Client: The target is large ribosomal subunit protein uL29, from the FCB group: MKPHEIRELSDEEIRKRIQELKENLANLKFQAAIGGQVQNPVQVRYIRKDIARMKTILRIRELQAKQPSKSIEESKQ
The starting nanobody, numbered sequentially along its chain, is: EVQLLESGGGLVQPGGSLRLSCAASGRTSYIVSMAWFRQAPGKERELVSEIFDDGEIDYADSVKGRFTISRDNSKNTLYLQMNSLKPEDTAVYYCNAEVMRDYDPYEYWGQGTLVTVSS

This is the structural model for those sequences.
């Protein structure tokens, strides 16, 4: 999912999407375990990346809600 | 801007061990993942191991059981413990990080550190 598409989602929609991606990942891992091989290792990496990016966005939104004036000056981190 | 600085490479005999470090500095507030890649002469760069912000870890099959990735979040430092080294592990090892700034992911690479496994 692209960053501008995620920007339009609510926090709850993002959390739901993370859960769906985790379930998809768990199913891919299970299929690999019973068949002895991961169908597509690149696909697994993309899913993990998407989950990690969405979690990071939730954290950014949380910090912005606490300090909205400071989030404009993020270059000072 | 994020800077990645690798260290710990060198010459080692088969069966030996090395520990690589990668120090991340700069705007590192929202690291999505960090990874080690390697490139042997005449081969494409390949993923060795990756650690994600949620603590999930992946290893290439060729290094499972011999290599251990870890991260010290307090120092933004990535480690790769390489045990039972083989000549096939000879490569330039690169540190990689993905960092979110706002909603955009940015990818950063180190310059690499050479690991040579030879008798």
């Amino acid at each position: 999912m692209k960053p501008h598409e995620i920007r339009e989602l609510s926090d709850e929609e993002i959390r739901k999407r993370i859960q769906e991606l985790k379930e998809n990942l768990a199913n891919l891992k299970f299929q690999a375990a019973i068949g002895g091989q991961v169908q597509n290792p690149v696909q697994v990496r993309y899913i993990r990346k998407d989950i990690a990016r969405m979690k990071t966005i939730l954290r950014i939104r949380e910090l912005q809600a606490k300090q909205p004036s400071k989030s404009i000056e993020e270059s000072k981190q | 801007e994020v800077q990645l600085l690798e260290s710990g490479g060198g010459l080692v005999q088969p069966g030996g061990s090395l520990r690589l470090s990668c120090a991340a500095s700069g705007r590192t507030s929202y690291i999505v993942s960090m990874a080690w890649f390697r490139q042997a002469p005449g081969k494409e760069r390949e993923l060795v191991s990756e650690i994600f912000d949620d603590g999930e870890i992946d290893y290439a099959d060729s290094v499972k059981g011999r290599f251990t990735i870890s991260r010290d979040n307090s120092k933004n430092t990535l480690y790769l413990q390489m045990n039972s080294l083989k000549p096939e592990d000879t490569a330039v090892y690169y540190c990689n990080a993905e960092v979110m700034r706002d909603y955009d992911p940015y990818e950063y690479w180190g310059q690499g550190t050479l690991v040579t496994v030879s008798s």

Consultant: Nothing here is measured: the structures and all effects on binding are a model's predictions.

Client: The first trial pairs Y30F in CDR1 with D54P in CDR2. What do they do?

Consultant: The binder's Tyr30 rests on the target's Ile60 and Leu63, while its Asp54 packs against Lys55 and forms a salt bridge with it. With both replacements, the modelled interaction gets stronger, making this the current lead. Phe30 keeps tyrosine's contacts and adds Thr56, whereas Pro54 only grazes Lys55. Dropping the hydroxyl may suit that hydrophobic patch, and proline may stiffen the loop, but their contributions cannot be separated.

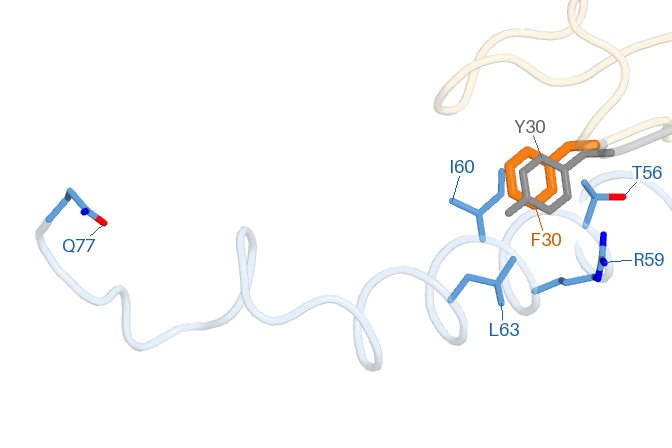
Y30F beside target Thr56, Ile60 and Leu63, with the old side chain gray, the new one orange and target residues blue. Dashes in these pictures mark polar contacts in a single prediction; the text goes by what most predictions agree on, which may be fewer bonds.

Client: What about F52W with Y103K?

Consultant: Phe52 in CDR2 lies against the target's Arg48, Lys49 and Ala52. Tyr103 in CDR3 contacts Arg7, Ile57 and Arg61, hydrogen bonding to the last. This variant ranks far worse than the current lead. Trp52 loses Lys49, and Lys103 packs only on Arg7 while bringing positive charge close to Arg61. Poor ring fit, repulsion or both could be responsible.

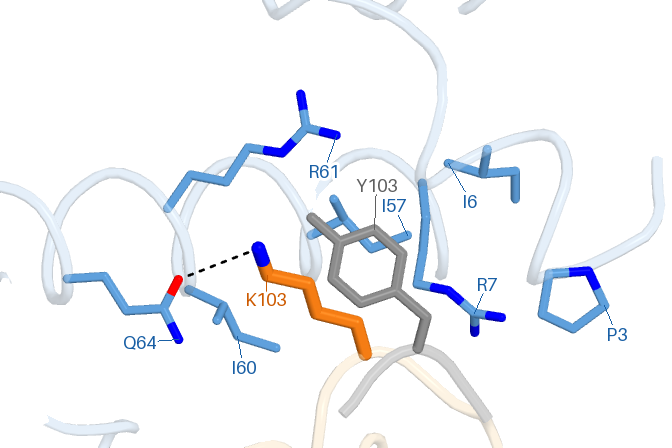
Y103K with target Arg7, Ile57 and Arg61.

Client: And D104Q, in CDR3?

Consultant: Asp104 just brushes the target's Pro3. The predicted effect is positive, so Gln104 joins the current lead. It packs on Pro3, and the backbone of the binder's Asp102 gains a hydrogen bond to Arg7. A longer, uncharged side chain probably sits more comfortably against proline's nonpolar ring.

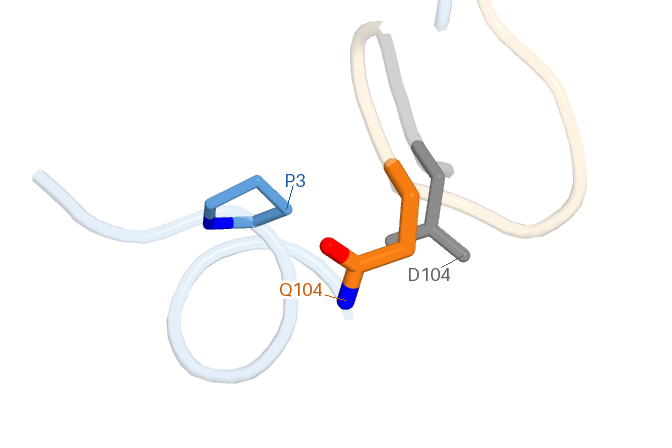
D104Q beside target Pro3.

Client: How does S33E fare alongside F52G?

Consultant: Ser33 in CDR1 hydrogen bonds to the target's Lys49, and Phe52 covers Arg48, Lys49 and Ala52. The pair is predicted to diminish binding. Glu33 forms salt bridges with Arg48 and Lys49, but Gly52 hardly reaches Arg48. Nearby, the binder's Glu50 and Asp53 gain salt bridges, Glu56 trades its bridge for packing, and Glu98 stops packing on Lys49. The new charge pairs seemingly cannot make up for the missing ring.

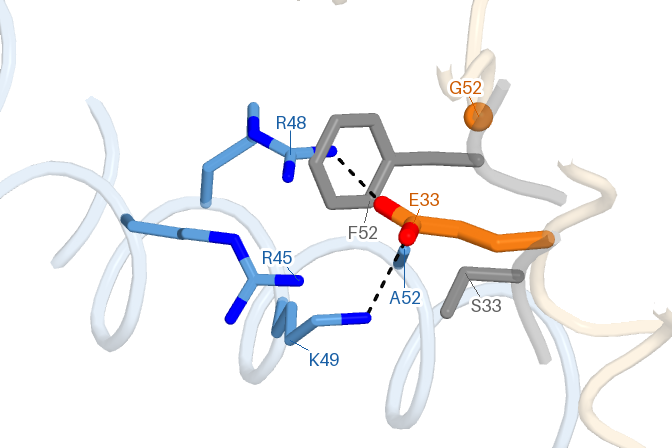
F52G and S33E with target Arg48, Lys49 and Ala52.

Client: What happens with N96E?

Consultant: Asn96 in CDR3 has only marginal contact with the target's Arg45. The ranking is essentially unchanged, and the current lead stays. Glu96 finds no lasting partner, suggesting that an acid gains little merely by being near an arginine.

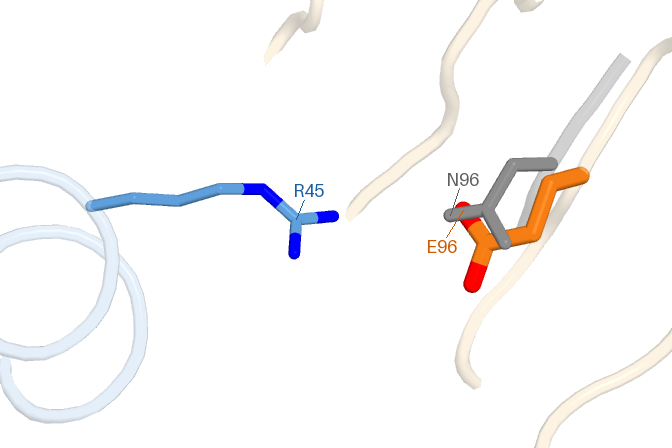
N96E near target Arg45.

Client: The next trial replaces two CDR2 aspartates, through D53H and D58V.

Consultant: Asp53 hydrogen bonds to the target's Thr56 and pairs with Arg59. Asp58 both packs and forms a salt bridge with Arg48. The variant is predicted to bind better and becomes the current lead. His53 lies against Lys55 and Thr56, while Val58 keeps the packing on Arg48. Exposed salt bridges can be worth little once the cost of shedding water is paid, so packing may serve better here, though neither replacement is assessed alone.

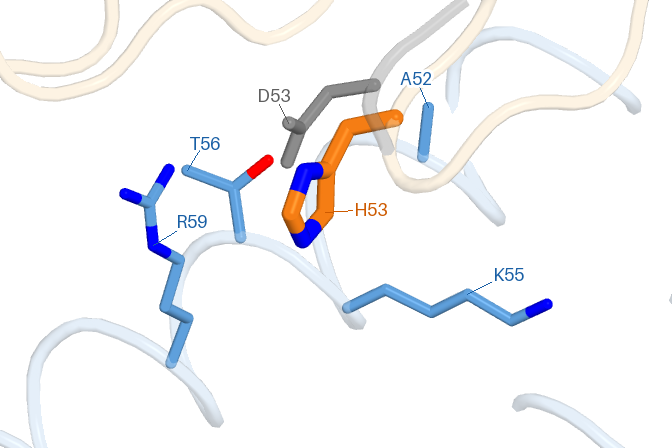
D53H with target Lys55, Thr56 and Arg59.

Client: What does V32L do in CDR1?

Consultant: Val32 nestles against the target's helical Ala52, Arg53 and Thr56. The modelled interaction gets much weaker. Leu32 retains Arg53 and Thr56 but loses Ala52. Leucine branches farther from the backbone than valine, and that shape probably fits this spot poorly.

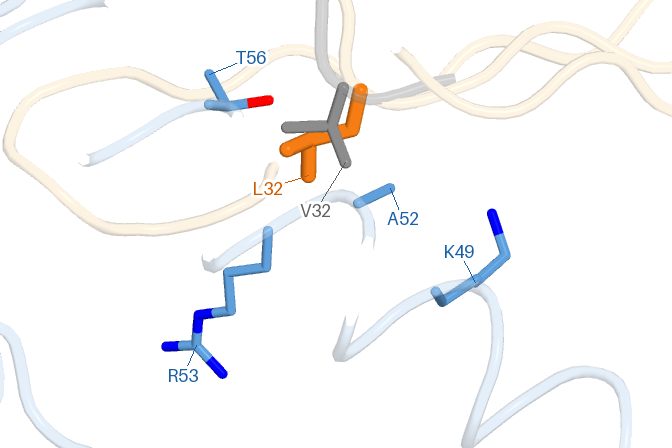
V32L with target Ala52, Arg53 and Thr56.

Client: And F52V together with E98G?

Consultant: Phe52 spans the target's Arg48, Lys49 and Ala52. Glu98 in CDR3 packs on Lys49 and makes salt bridges with Lys49 and Arg53. The predicted effect is strongly negative. No reliable bound arrangement emerges, so new contacts cannot be described. Losing both the ring and the acid plausibly strips away support around Lys49, but their shares are unknown.

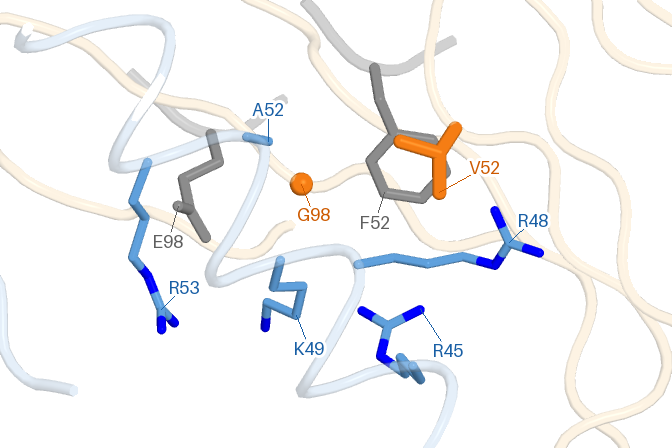
F52V and E98G with target Arg48, Lys49, Ala52 and Arg53.

Client: Does T28I change anything?

Consultant: Thr28 in CDR1 skims Glu74, in a target loop. The variant ranks about level with the current lead and is not kept. Ile28 makes no consistent contact, so its extra hydrophobic surface apparently has nothing to settle on.

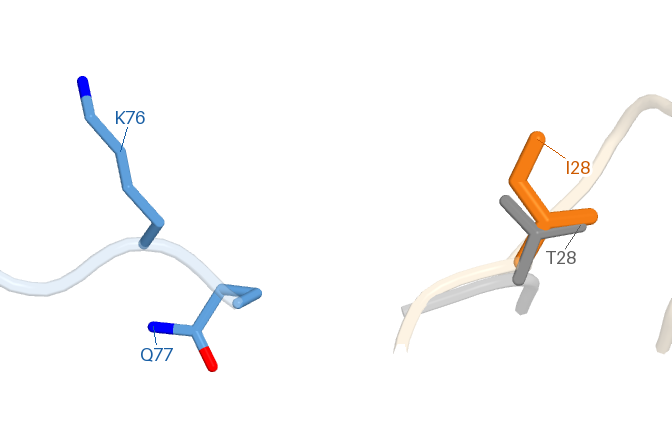
T28I near target Lys76 and Gln77.

Client: What about F52W combined with N96T?

Consultant: Phe52 sits on the target's Arg48, Lys49 and Ala52, and Asn96 scarcely meets Arg45. This design is predicted to bind far worse. Trp52 again loses Lys49, the binder's His53 comes away from Lys55 and Thr56, and Thr96 has no stable contact. Since both tryptophan variants fare badly, the bulkier ring is the likelier cause, perhaps by displacing CDR2, though neither trial isolates it.

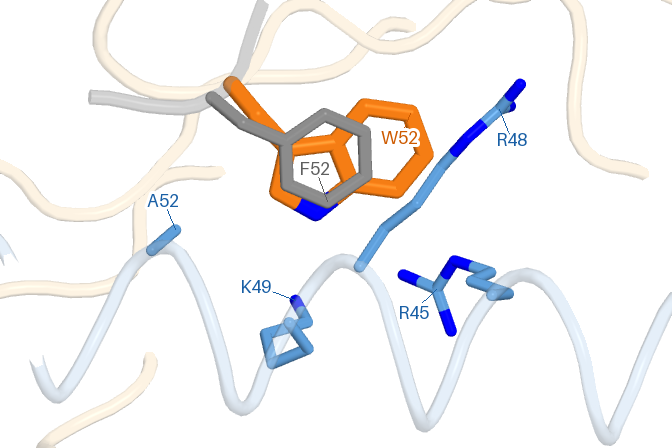
F52W with target Arg48, Lys49 and Ala52.

Client: How does Y103V turn out?

Consultant: In the current lead, Tyr103 packs on the target's Pro3, Ile6, Arg7 and Ile57 and hydrogen bonds to Arg61. The predicted effect is neutral, and tyrosine stays. Val103 keeps Pro3, Ile6 and Arg7 but loses the others, and the binder's Met100 also leaves Ile57. The ring and its hydrogen bond therefore look dispensable, provided some nonpolar packing remains.

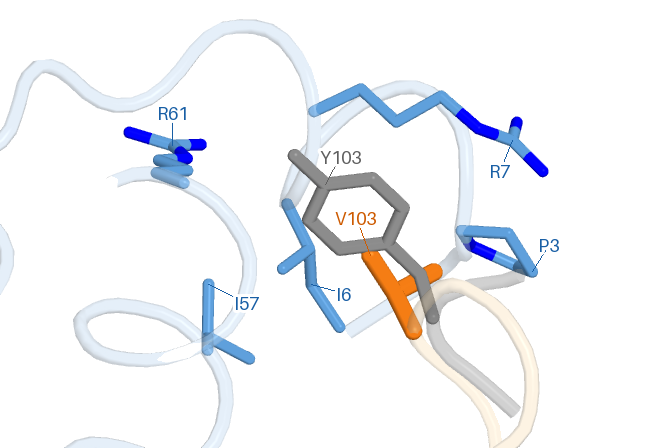
Y103V with target Pro3, Ile6, Arg7, Ile57 and Arg61.

Client: And V32H?

Consultant: This replaces the valine that meets the target's Ala52, Arg53 and Thr56. It is predicted to diminish binding greatly. His32 touches the same residues, so the contacts alone do not explain the drop. A flat, polar ring may be costly to bury where a compact hydrocarbon fits.

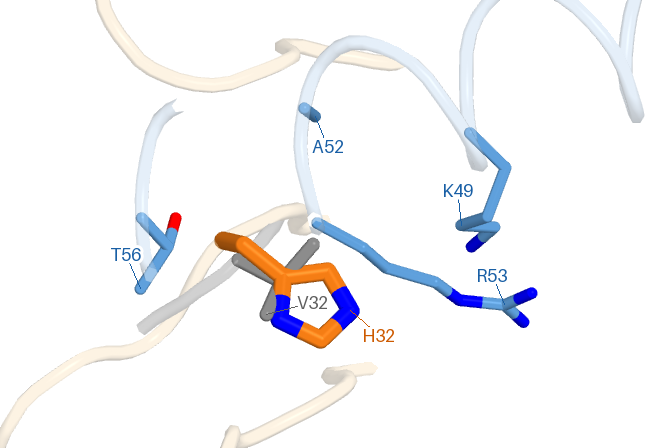
V32H with target Ala52, Arg53 and Thr56.

Client: What follows from E50F, in CDR2?

Consultant: Glu50 forms salt bridges with the target's Arg45 and Lys49. The variant ranks far worse, and its placement on the target is too uncertain to read contacts from. Phenylalanine adds bulk and cannot balance those positive charges, which suggests the acid is an anchor.

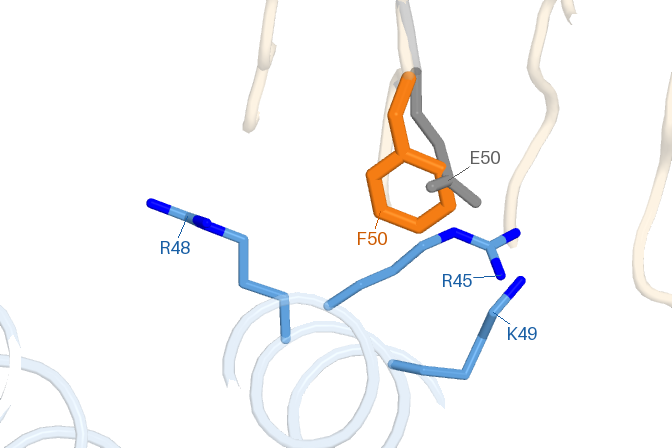
E50F laid onto the earlier design's pose, with target Arg45, Arg48 and Lys49.

Client: How about V32I?

Consultant: The starting point is again valine against the target's Ala52, Arg53 and Thr56. The modelled interaction holds about steady, so Val32 remains. Ile32 preserves all those contacts. Unlike leucine and histidine, isoleucine shares valine's branching at the beta carbon, next to the backbone, and that is probably the shape this site accepts.

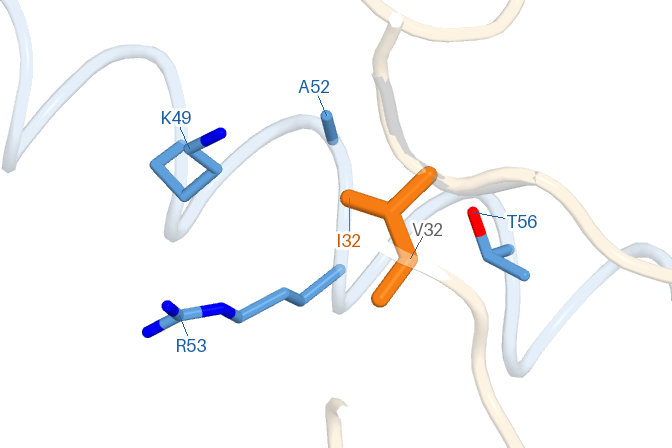
V32I with target Ala52, Arg53 and Thr56.

Client: What do T28Y and F30L do together in CDR1?

Consultant: Thr28 grazes the target's Glu74, while Phe30 now rests on Ile60, Leu63 and Ile72. Predicted binding is much the same, and neither is carried forward. Tyr28 packs on Lys76, and backbone hydrogen bonds join binder Tyr28 to Glu74 and binder Gly26 to Lys76. Leu30 keeps Ile60 but swaps Leu63 and Ile72 for Thr56 and Arg59. Gains and losses may cancel, or both replacements may matter little.

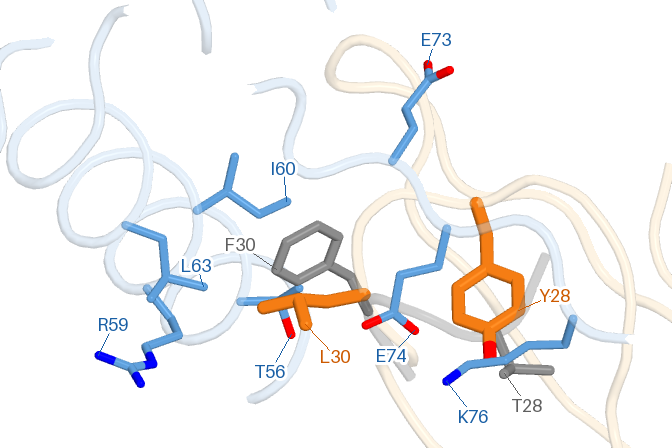
F30L and T28Y with target Thr56, Arg59, Ile60, Glu74 and Lys76.

Client: And F30V with E50N?

Consultant: Phe30 covers the target's Ile60, Leu63 and Ile72, and Glu50 pairs with Arg45 and Lys49. The modelled interaction becomes far weaker, with no dependable binding geometry. As with E50F, the negative charge is gone, which could be explanation enough, although the smaller Val30 may contribute.

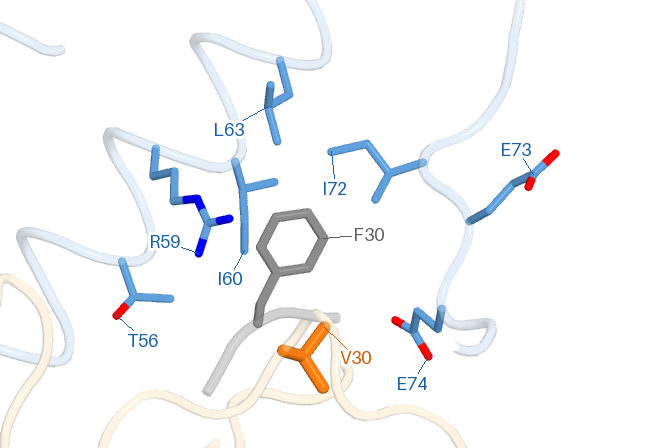
F30V laid onto the earlier design's pose, with target Ile60, Leu63 and Ile72.

Client: What does F52K do by itself?

Consultant: It replaces the ring lying across the target's Arg48, Lys49 and Ala52. The predicted effect is sharply negative, and the model cannot place the binder with confidence. Lysine probably gives up broad packing while adding positive charge to an already basic neighborhood.

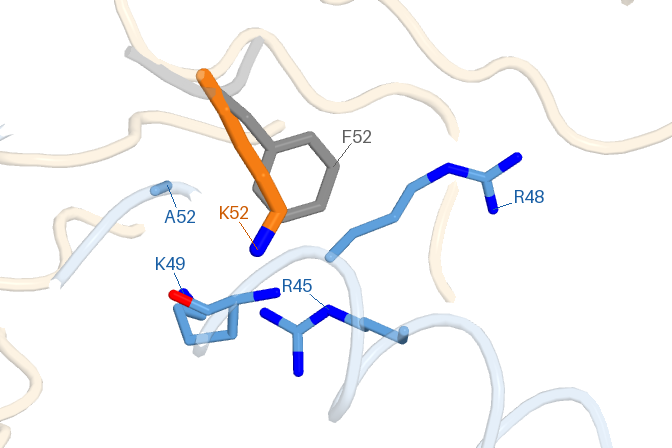
F52K laid onto the earlier design's pose, with target Arg48, Lys49 and Ala52.

Client: What about S29H and I31L, both in CDR1?

Consultant: Ser29 packs on the target's Glu74, and Ile31 lightly touches Thr56. The variant ranks about the same, leaving the current lead in place. His29 holds no persistent contact, and Leu31 remains marginal at Thr56. Both positions seem peripheral.

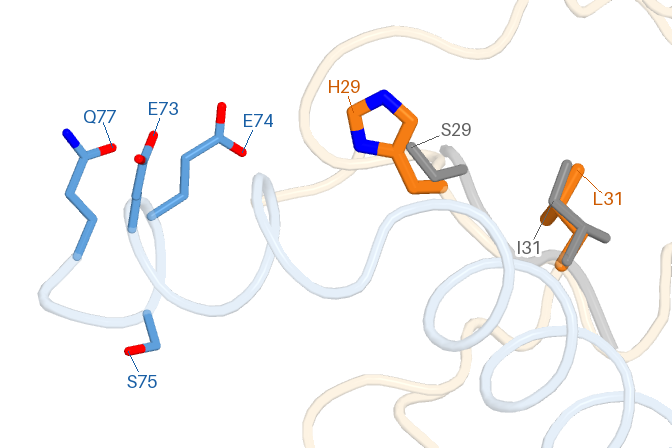
S29H and I31L near target Glu73, Glu74, Ser75 and Gln77.

Client: Which design is best overall?

Consultant: The one carrying Y30F, D53H, P54 from the D54P replacement, D58V and D104Q. It ranks far better than the start, and its interface is predicted with confidence. Its sequence is: EVQLLESGGGLVQPGGSLRLSCAASGRTSFIVSMAWFRQAPGKERELVSEIFHPGEIVYADSVKGRFTISRDNSKNTLYLQMNSLKPEDTAVYYCNAEVMRDYQPYEYWGQGTLVTVSS

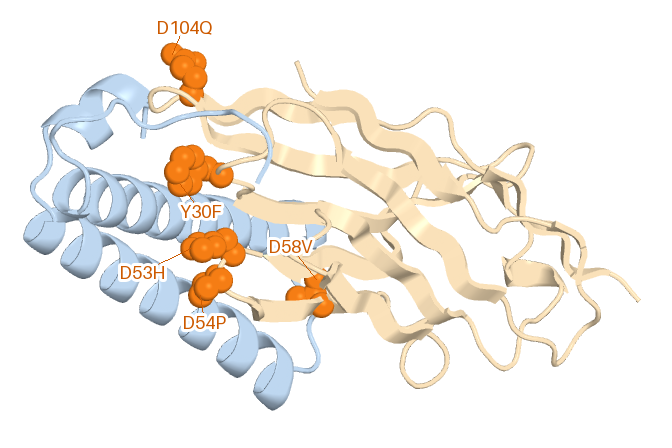
The final complex, with the target pale blue, the binder pale orange and side chains that differ from the start as orange spheres.

Client: So what does this target want from a binder?

Consultant: The predictions favor acids and closely fitting nonpolar groups along the target's basic helix. The binder's Glu50 meets Arg45 and Lys49, and Glu98 meets Lys49 and Arg53, though the evidence for Glu98 is less direct. Phenylalanine suits position 52, over Arg48, Lys49 and Ala52, and position 32 needs a beta-branched hydrocarbon, valine or isoleucine.

Around that core, they favor a hydrophobic residue at binder position 30 against the target's Ile60, nonpolar packing at 103 near Pro3 and Ile6, and glutamine over aspartate at 104. Not every salt bridge needs keeping, since the best design gives up aspartates at 53, 54 and 58. The replacements tried at 28, 29, 31 and 96 offer no predicted gain.

The predictions argue against removing the charge at binder position 50, putting leucine or histidine at 32, and shrinking, enlarging or adding positive charge to Phe52. Lysine at 103, close to the target's Arg61, is also suspect.